# Designing a nanobody against a fish homeodomain-only protein

The surface this nanobody comes to cover runs from the end of one helix, through a loop and along the next helix, mixing hydrophobic side chains with charged ones. It belongs to the homeodomain-only protein of teleost fish, and the sequence used here may be a single domain of it.

Target sequence: MSSKAMECMMLAEEQTKVLEDSFTKVTRHPDGTTLMLIAAECGLSEEDTQKWFKLRNAQWRKAEGLPSELGSVLD

Starting nanobody: EVQLVESGGGLVQPGGSLRLSCAASGRTSSTIAMGWYRQAPGKGRELVAGILTISGFTGYADSVKGRFTISRDNAKNTLYLQMNSLRPEDTAVYYCAFLERDSGSDPGDTYKYWGQGTLVTVSS

Here is the predicted structure of the unmutated complex.
Amino acid sequence: MSSKAMECMMLAEEQTKVLEDSFTKVTRHPDGTTLMLIAAECGLSEEDTQKWFKLRNAQWRKAEGLPSELGSVLD
Amino acid sequence: EVQLVESGGGLVQPGGSLRLSCAASGRTSSTIAMGWYRQAPGKGRELVAGILTISGFTGYADSVKGRFTISRDNAKNTLYLQMNSLRPEDTAVYYCAFLERDSGSDPGDTYKYWGQGTLVTVSS
Repeated sequence: MSSKAMECMMLAEEQTKVLEDSFTKVTRHPDGTTLMLIAAECGLSEEDTQKWFKLRNAQWRKAEGLPSELGSVLD
Repeated sequence: EVQLVESGGGLVQPGGSLRLSCAASGRTSSTIAMGWYRQAPGKGRELVAGILTISGFTGYADSVKGRFTISRDNAKNTLYLQMNSLRPEDTAVYYCAFLERDSGSDPGDTYKYWGQGTLVTVSS
């Protein structure tokens, strides 16, 4: 997953700000109800919001040098 | 850590109103979202209304839009749910929940604190 994939979502700056604030300040893994609130705030479907979080997590893991899934950090 | 106590439930006729309260105690500086959930018999727990603490955004389930209003009083550390035009299908145990960043987990992980619930019965 890359920043190019997120750019293909064609989000407005305000939508991206809501999503980034949610990722950094709320949760990296929104559950169904938290996902609904975030999606409503930024004006996206729950499906697109979930897709954004999957892409953003992959980007975060790559930047941290972590596996793409089960983002555990070993010793 | 946060302790939550709900109140305001009861028996009400269709078309009536109730106001639920959720008094929070303990450290709430890590609270990032808060909300009301409900669970009808034989069903899962569903979000009714919520507030994102960072932005102040409020959101509602489609089934309650226009009838329920979530609000908070930061000075009293209390979350409210005003329920108007109540219907029999609103009958459920209502739970208050605070979503907090979990200090013992991977950064960005959260933990939900729940109250014990307050029963709302809408029946003639």

All the structures and binding outcomes that follow are computed predictions, and none is a measurement. Residues are numbered sequentially along each chain, without an antibody numbering scheme. Substitutions are always in the binder, whose variable loops are called CDR1, CDR2 and CDR3. Each trial modifies the working design, meaning the best one so far, and is judged against it.

Trial 1. The substitutions are G to Y at position 108 and T to F at position 110, both in CDR3. The starting nanobody cannot be placed reliably on the target, so neither old residue has a known partner. The pair is predicted to impair binding and is dropped. The variant's placement is also uncertain, leaving no contacts to explain the result.

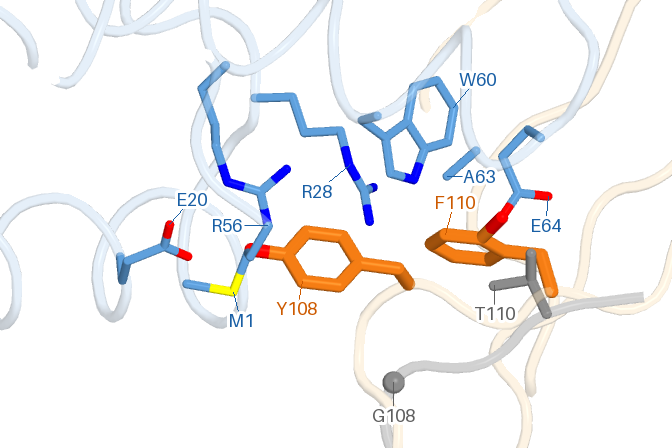
G to Y at position 108 and T to F at position 110, with old side chains in gray overlaid on the new pose, new ones in orange, and target residues including E20, R28, R56 and W60 in blue. Dashes in these pictures mark polar contacts in a single prediction; the description keeps to bonds found in a majority of the models.

Trial 2. Again from the start, where no contacts can be assigned, the changes are A to V at position 33 in CDR1 and P to D at position 107 in CDR3. They are predicted to improve binding greatly, and the variant becomes the working design. The binder now has a credible pose, with its V33 against target T34 and its D107 grazing target R28 and H29. Valine adds hydrophobic surface, and removing proline may let CDR3 follow the target's loop, but their contributions cannot be separated.

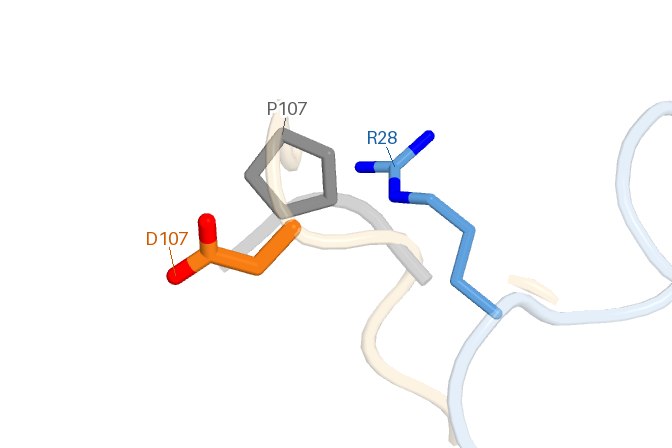
P to D at position 107 beside target R28, with the old binder overlaid on the new pose.

Trial 3. CDR2 receives L to V at position 52 and F to N at position 57. The leucine rests on target L37 and I38, and the phenylalanine on target A40 and E41, all along one helix. The result is far inferior by the score, and the working design stays. No dependable pose remains. Both replacements are smaller and asparagine is polar, so lost hydrophobic cover on the helix is a likely cause.

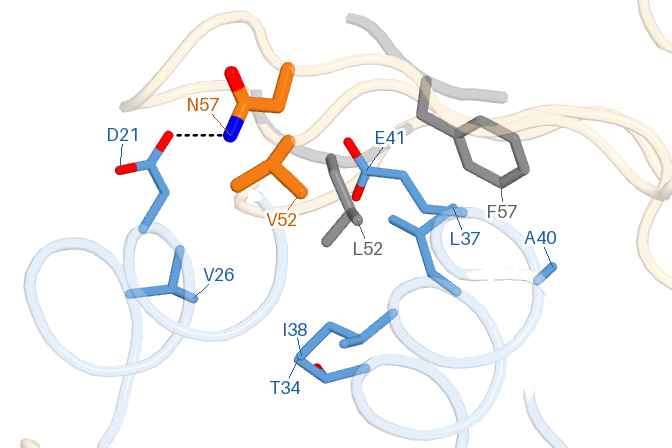
L to V at position 52 and F to N at position 57, with target residues including L37, I38, A40 and E41.

Trial 4. The same residues, lying over target L37, I38, A40 and E41, change by L to R at position 52 and F to Y at position 57. This is predicted to be very harmful and is not kept. The binder again has no settled position. Arginine would bring a charge onto hydrophobic side chains and tyrosine adds a hydroxyl, either of which could spoil the fit.

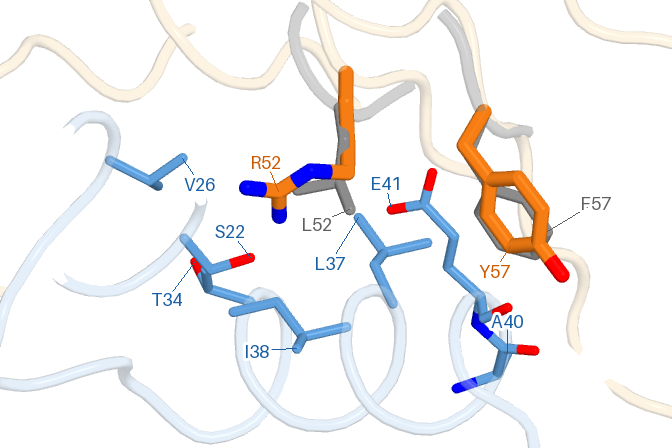
L to R at position 52 and F to Y at position 57, overlaid on the earlier pose near target L37, I38, A40 and E41.

Trial 5. The substitution is D to G at position 107, where the aspartate lightly contacts target R28 and H29. It is predicted to be harmless but brings no clear gain, so the aspartate stays. The glycine skims target V26, T27 and R28, while binder D106 gains a salt bridge to target R28. Either the side chain at 107 matters little or its neighbor compensates for its loss.

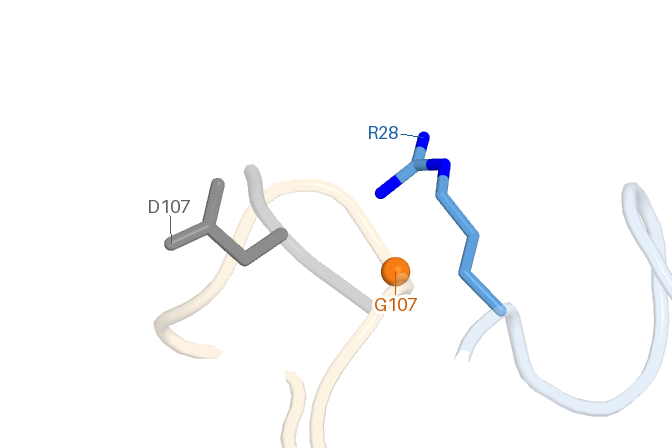
D to G at position 107 beside target R28, with the old binder overlaid on the new pose.

Trial 6. In CDR1, I to V at position 32 shortens a side chain that sits against target V26. The change is predicted to be helpful and is carried forward. The valine keeps that contact, while binder L52 gains packing against target E41 and binder V33 loses its contact with target T34. Removing a methyl group may let the nanobody settle a little differently over the site.

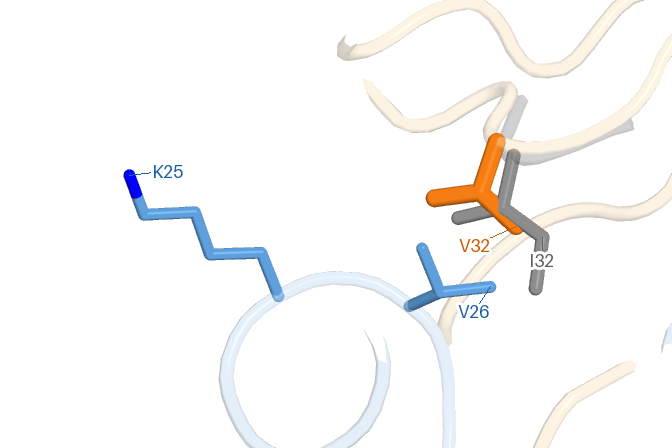
I to V at position 32, with target K25 and V26.

Trial 7. This trial combines G to M at position 50 with F to L at position 57, both in CDR2. The glycine just reaches target L37, and the phenylalanine covers target A40 and E41. The combination is predicted to impair binding severely and is discarded. Its pose is too uncertain to interpret. Methionine may crowd a space that glycine leaves open, and leucine may be a poor stand-in for a flat ring.

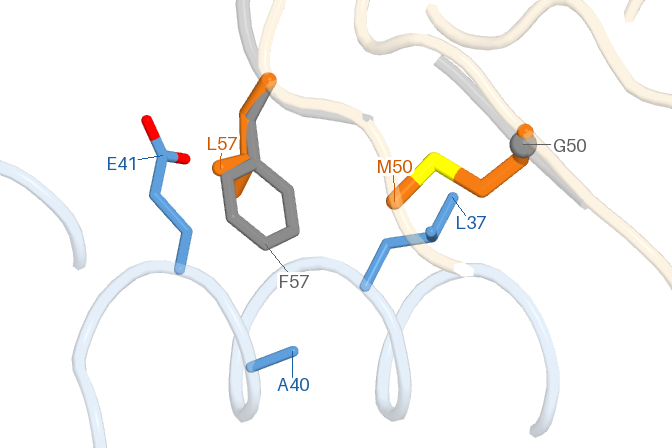
G to M at position 50 and F to L at position 57, overlaid on the earlier pose with target L37, A40 and E41.

Trial 8. The changes are I to S at position 54 in CDR2 and R to L at position 101 in CDR3. The isoleucine contacts target D21, K25 and V26. The arginine lies along target K25 and hydrogen bonds to the backbone of target T24 and K25, although it is also near the like charge of target R28. By the score the variant is far inferior, so it is set aside. It has no reliable placement. Any relief of charge repulsion is apparently outweighed, perhaps by lost packing, lost hydrogen bonds or both.

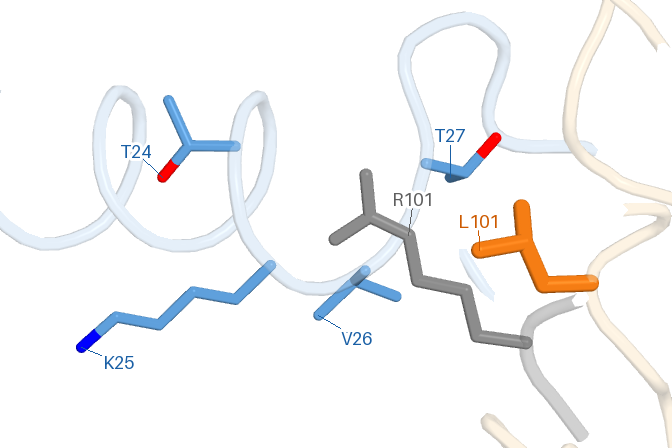
R to L at position 101, with target T24, K25, V26 and T27.

Trial 9. Here V to F at position 32 accompanies G to V at position 50. The valine at 32 leans on target V26, and the glycine brushes target L37. The pair is predicted to be very harmful, leaving the working design as it is. No trustworthy pose emerges. Both substitutions add bulk close to the target, which suggests crowding at one or both sites.

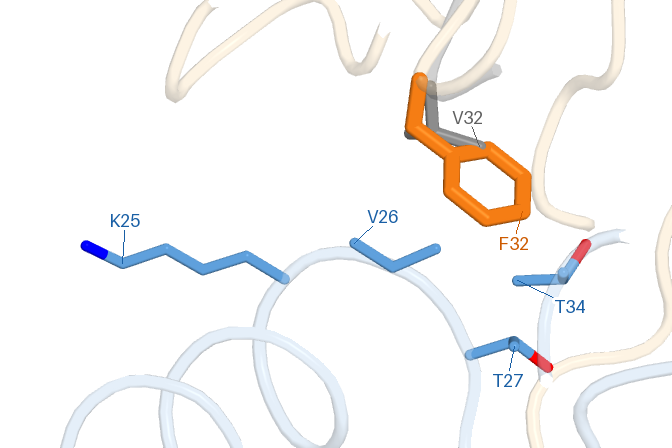
V to F at position 32, overlaid on the earlier pose with target K25, V26, T27 and T34.

Trial 10. Now F to L at position 57 is made alone, replacing the ring over target A40 and E41. It is predicted to impair binding greatly, and the phenylalanine stays. The leucine contacts target L37 and E41, and the interface shifts around it. Binder L52 leaves target I38 and E41 for V26, and binder Y37 loses its packing against target T33. Binder V33 regains target T34 and binder D107 forms a backbone hydrogen bond to target H29, evidently without making up the loss. The ring seems to keep CDR2 aligned on the helix. Its removal could also account for trial 7, so methionine at 50 cannot be blamed with certainty.

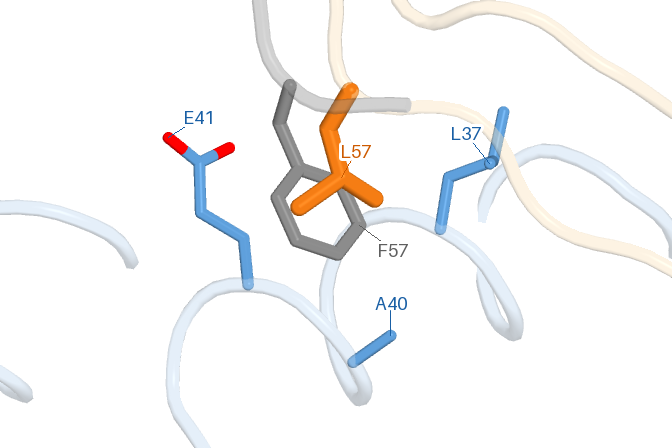
F to L at position 57, with target L37, A40 and E41.

Trial 11. CDR2 takes T to V at position 53 and I to P at position 54. The threonine has no consistent target partner, while the isoleucine touches target D21, K25 and V26. The variant is superior by the score and becomes the working design. Binder V53 also lacks a steady contact, binder P54 sits against target K25 and V26, and binder D107 gains a backbone hydrogen bond to target H29. Proline may stiffen the loop while keeping a hydrophobic face toward the target, though the valine could help indirectly.

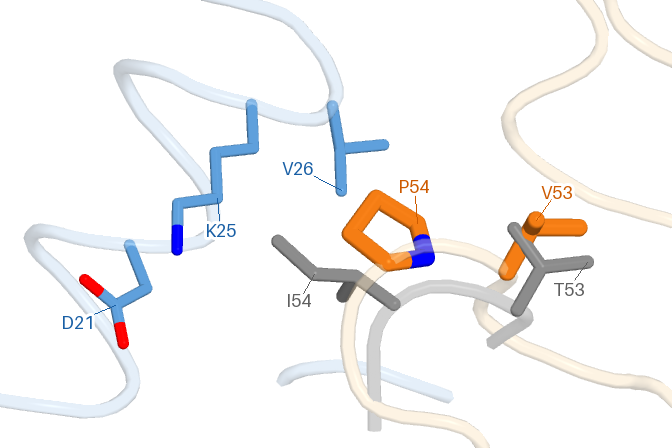
T to V at position 53 and I to P at position 54, with target D21, K25 and V26.

Trial 12. The substitutions are S to N at position 55, in CDR2, and F to Y at position 57. The serine hydrogen bonds to target E41, and the ring lies on target A40 and E41. Together they are predicted to be harmful and are not adopted. The new residues make the same contacts as the old, so contacts do not explain the decline.

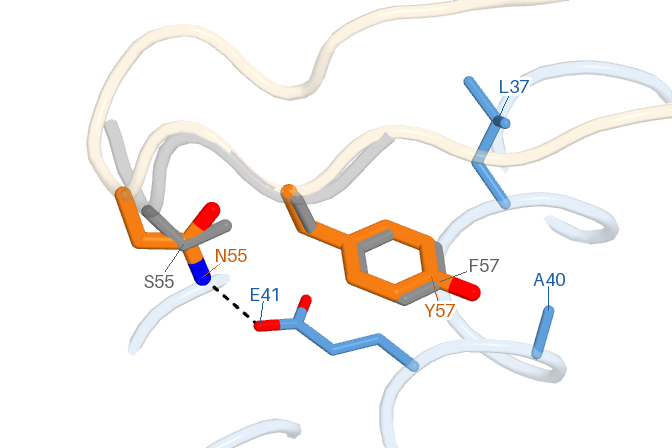
S to N at position 55 and F to Y at position 57, with target L37, A40 and E41.

Trial 13. This variant carries L to S at position 52 and F to V at position 57. The leucine spans target L37, I38 and E41, next to the phenylalanine on target A40 and E41. It is far inferior by the score and is dropped. As in trial 3, shrinking both residues leaves no convincing pose, probably because too little nonpolar surface meets the helix.

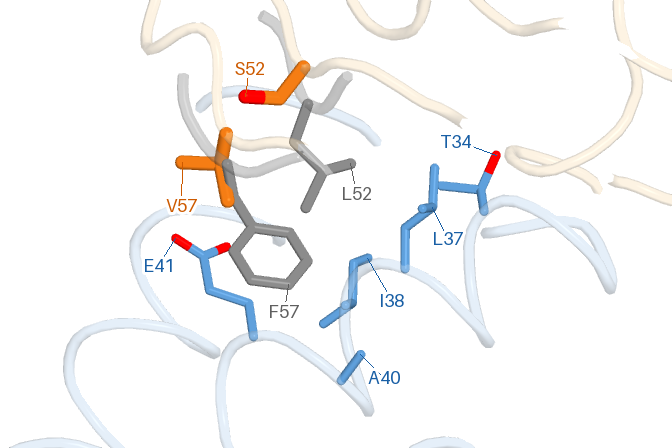
L to S at position 52 and F to V at position 57, overlaid on the earlier pose with target T34, L37, I38, A40 and E41.

Trial 14. The changes are P to E at position 54 and G to W at position 108. The proline rests on target K25 and V26, and the glycine makes a backbone hydrogen bond to target T27. The pair is predicted to impair binding, so the working design stands. The glutamate packs against target K25 and forms a salt bridge with it, but misses V26. The tryptophan lies on target T24 and R28 without the bond to T27, and binder R101 is no longer close to target R28. The more favorable charge arrangement seems not to repay the lost hydrophobic and backbone contacts.

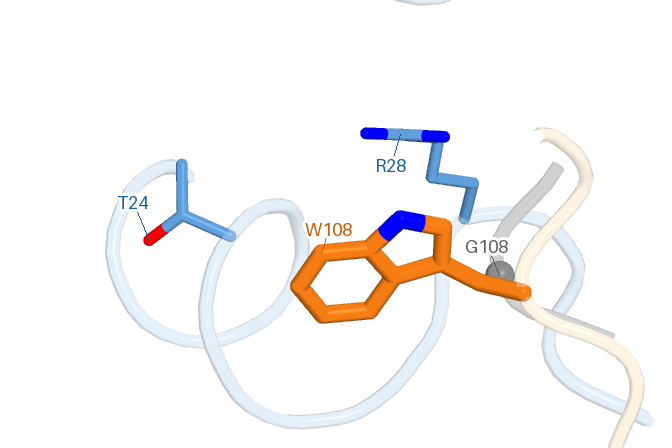
G to W at position 108, with target T24 and R28.

Trial 15. Here F to L at position 57 is paired with D to E at position 106, in CDR3. The ring covers target A40 and E41, and the aspartate has a backbone hydrogen bond to target R28. This is predicted to be very harmful and is discarded. The glutamate preserves the backbone bond, whereas the leucine reaches only target E41. Given trial 10, loss of the ring is the likelier cause.

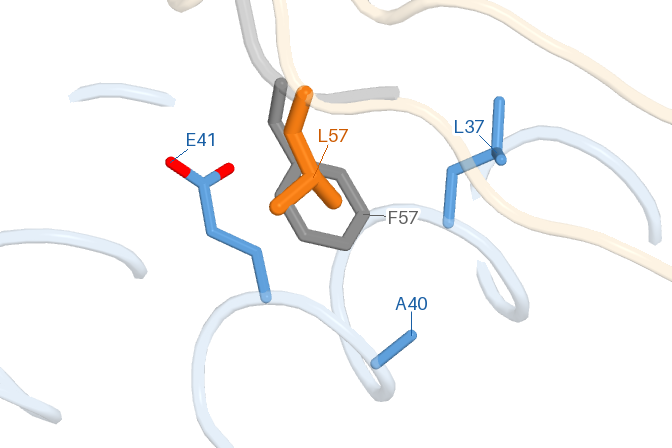
F to L at position 57, with target L37, A40 and E41.

Trial 16. This trial joins P to S at position 54 with S to E at position 103, in CDR3. The proline contacts target K25 and V26, while the serine at 103 has no lasting target contact. The variant is inferior by the score and is not kept. Binder S54 retains target K25 but loses V26, and binder E103 finds no steady partner. The missing hydrophobic contact is a plausible reason, although the added charge may also matter.

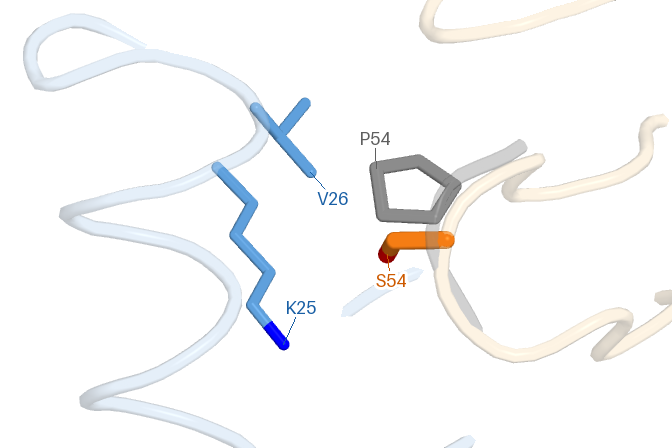
P to S at position 54, with target K25 and V26.

Trial 17. The substitution D to N at position 106 neutralizes the residue that shares a backbone hydrogen bond with target R28. Predicted binding is about unchanged, and the working design keeps its aspartate. The bond persists with asparagine, as it does with glutamate, suggesting that backbone position matters more here than charge.

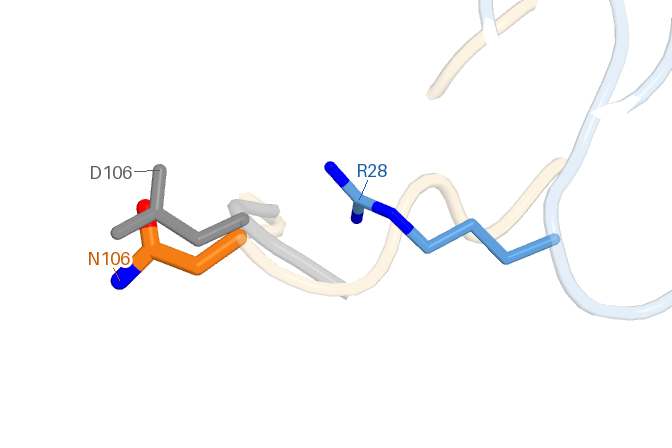
D to N at position 106, with target R28.

Trial 18. The substitution P to A at position 54 replaces the ring that meets target K25 and V26. It is predicted to impair binding, so the proline stays. Alanine only grazes target K25 and no longer reaches V26. This isolated change supports a role for proline itself, probably through packing, loop stiffness or both.

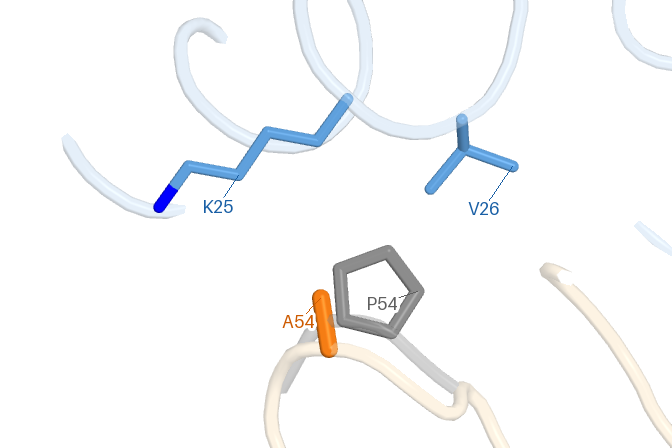
P to A at position 54, with target K25 and V26.

The best design overall is the one from trial 11, which is far superior to the start by the score and has a confidently predicted interface. It carries I to V at position 32, A to V at position 33, T to V at position 53, I to P at position 54 and P to D at position 107.

Final nanobody: EVQLVESGGGLVQPGGSLRLSCAASGRTSSTVVMGWYRQAPGKGRELVAGILVPSGFTGYADSVKGRFTISRDNAKNTLYLQMNSLRPEDTAVYYCAFLERDSGSDDGDTYKYWGQGTLVTVSS

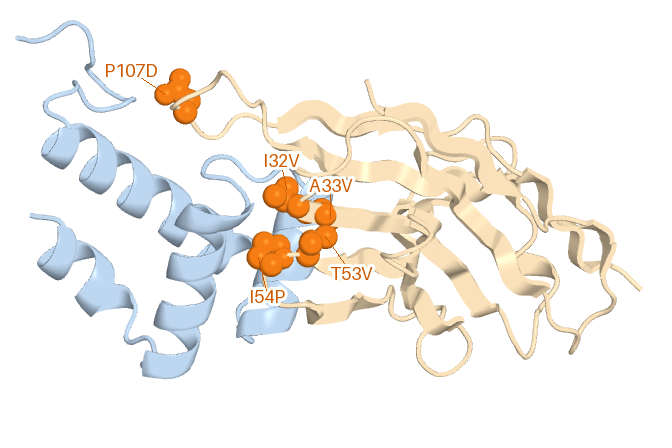
The whole final complex, with the target in pale blue, the binder in pale orange and the side chains that differ from the start as orange spheres.

Above all, the predictions favor hydrophobic cover for the target helix bearing L37, I38, A40 and E41. Binder L52 and F57 provide it, with binder S55 hydrogen bonding to target E41. The case for phenylalanine is the firmest, since leucine alone at 57 is predicted to be very harmful, whereas position 52 is only ever changed together with 57. Around target K25 and V26, compact nonpolar residues are favored: valine at binder position 32 and proline at 54.

Along the target's loop, binder D106, D107 and G108 make backbone hydrogen bonds to target R28, H29 and T27 respectively, and the charge at either 106 or 107 appears dispensable. Other modelled contacts go untested by substitution. In the binder's framework, Y37 packs against and hydrogen bonds to target T33, and L47 rests on target T33 and L37. In CDR3, binder K112 forms a salt bridge with target D31.

The predictions argue against replacing the phenylalanine at 57 and against residues at 54 that give up target V26. Less certainly, because the evidence comes from paired substitutions, they also disfavor small or charged residues at 52, added bulk at 32 or 50, aromatic rings at 108 and removal of the arginine at 101.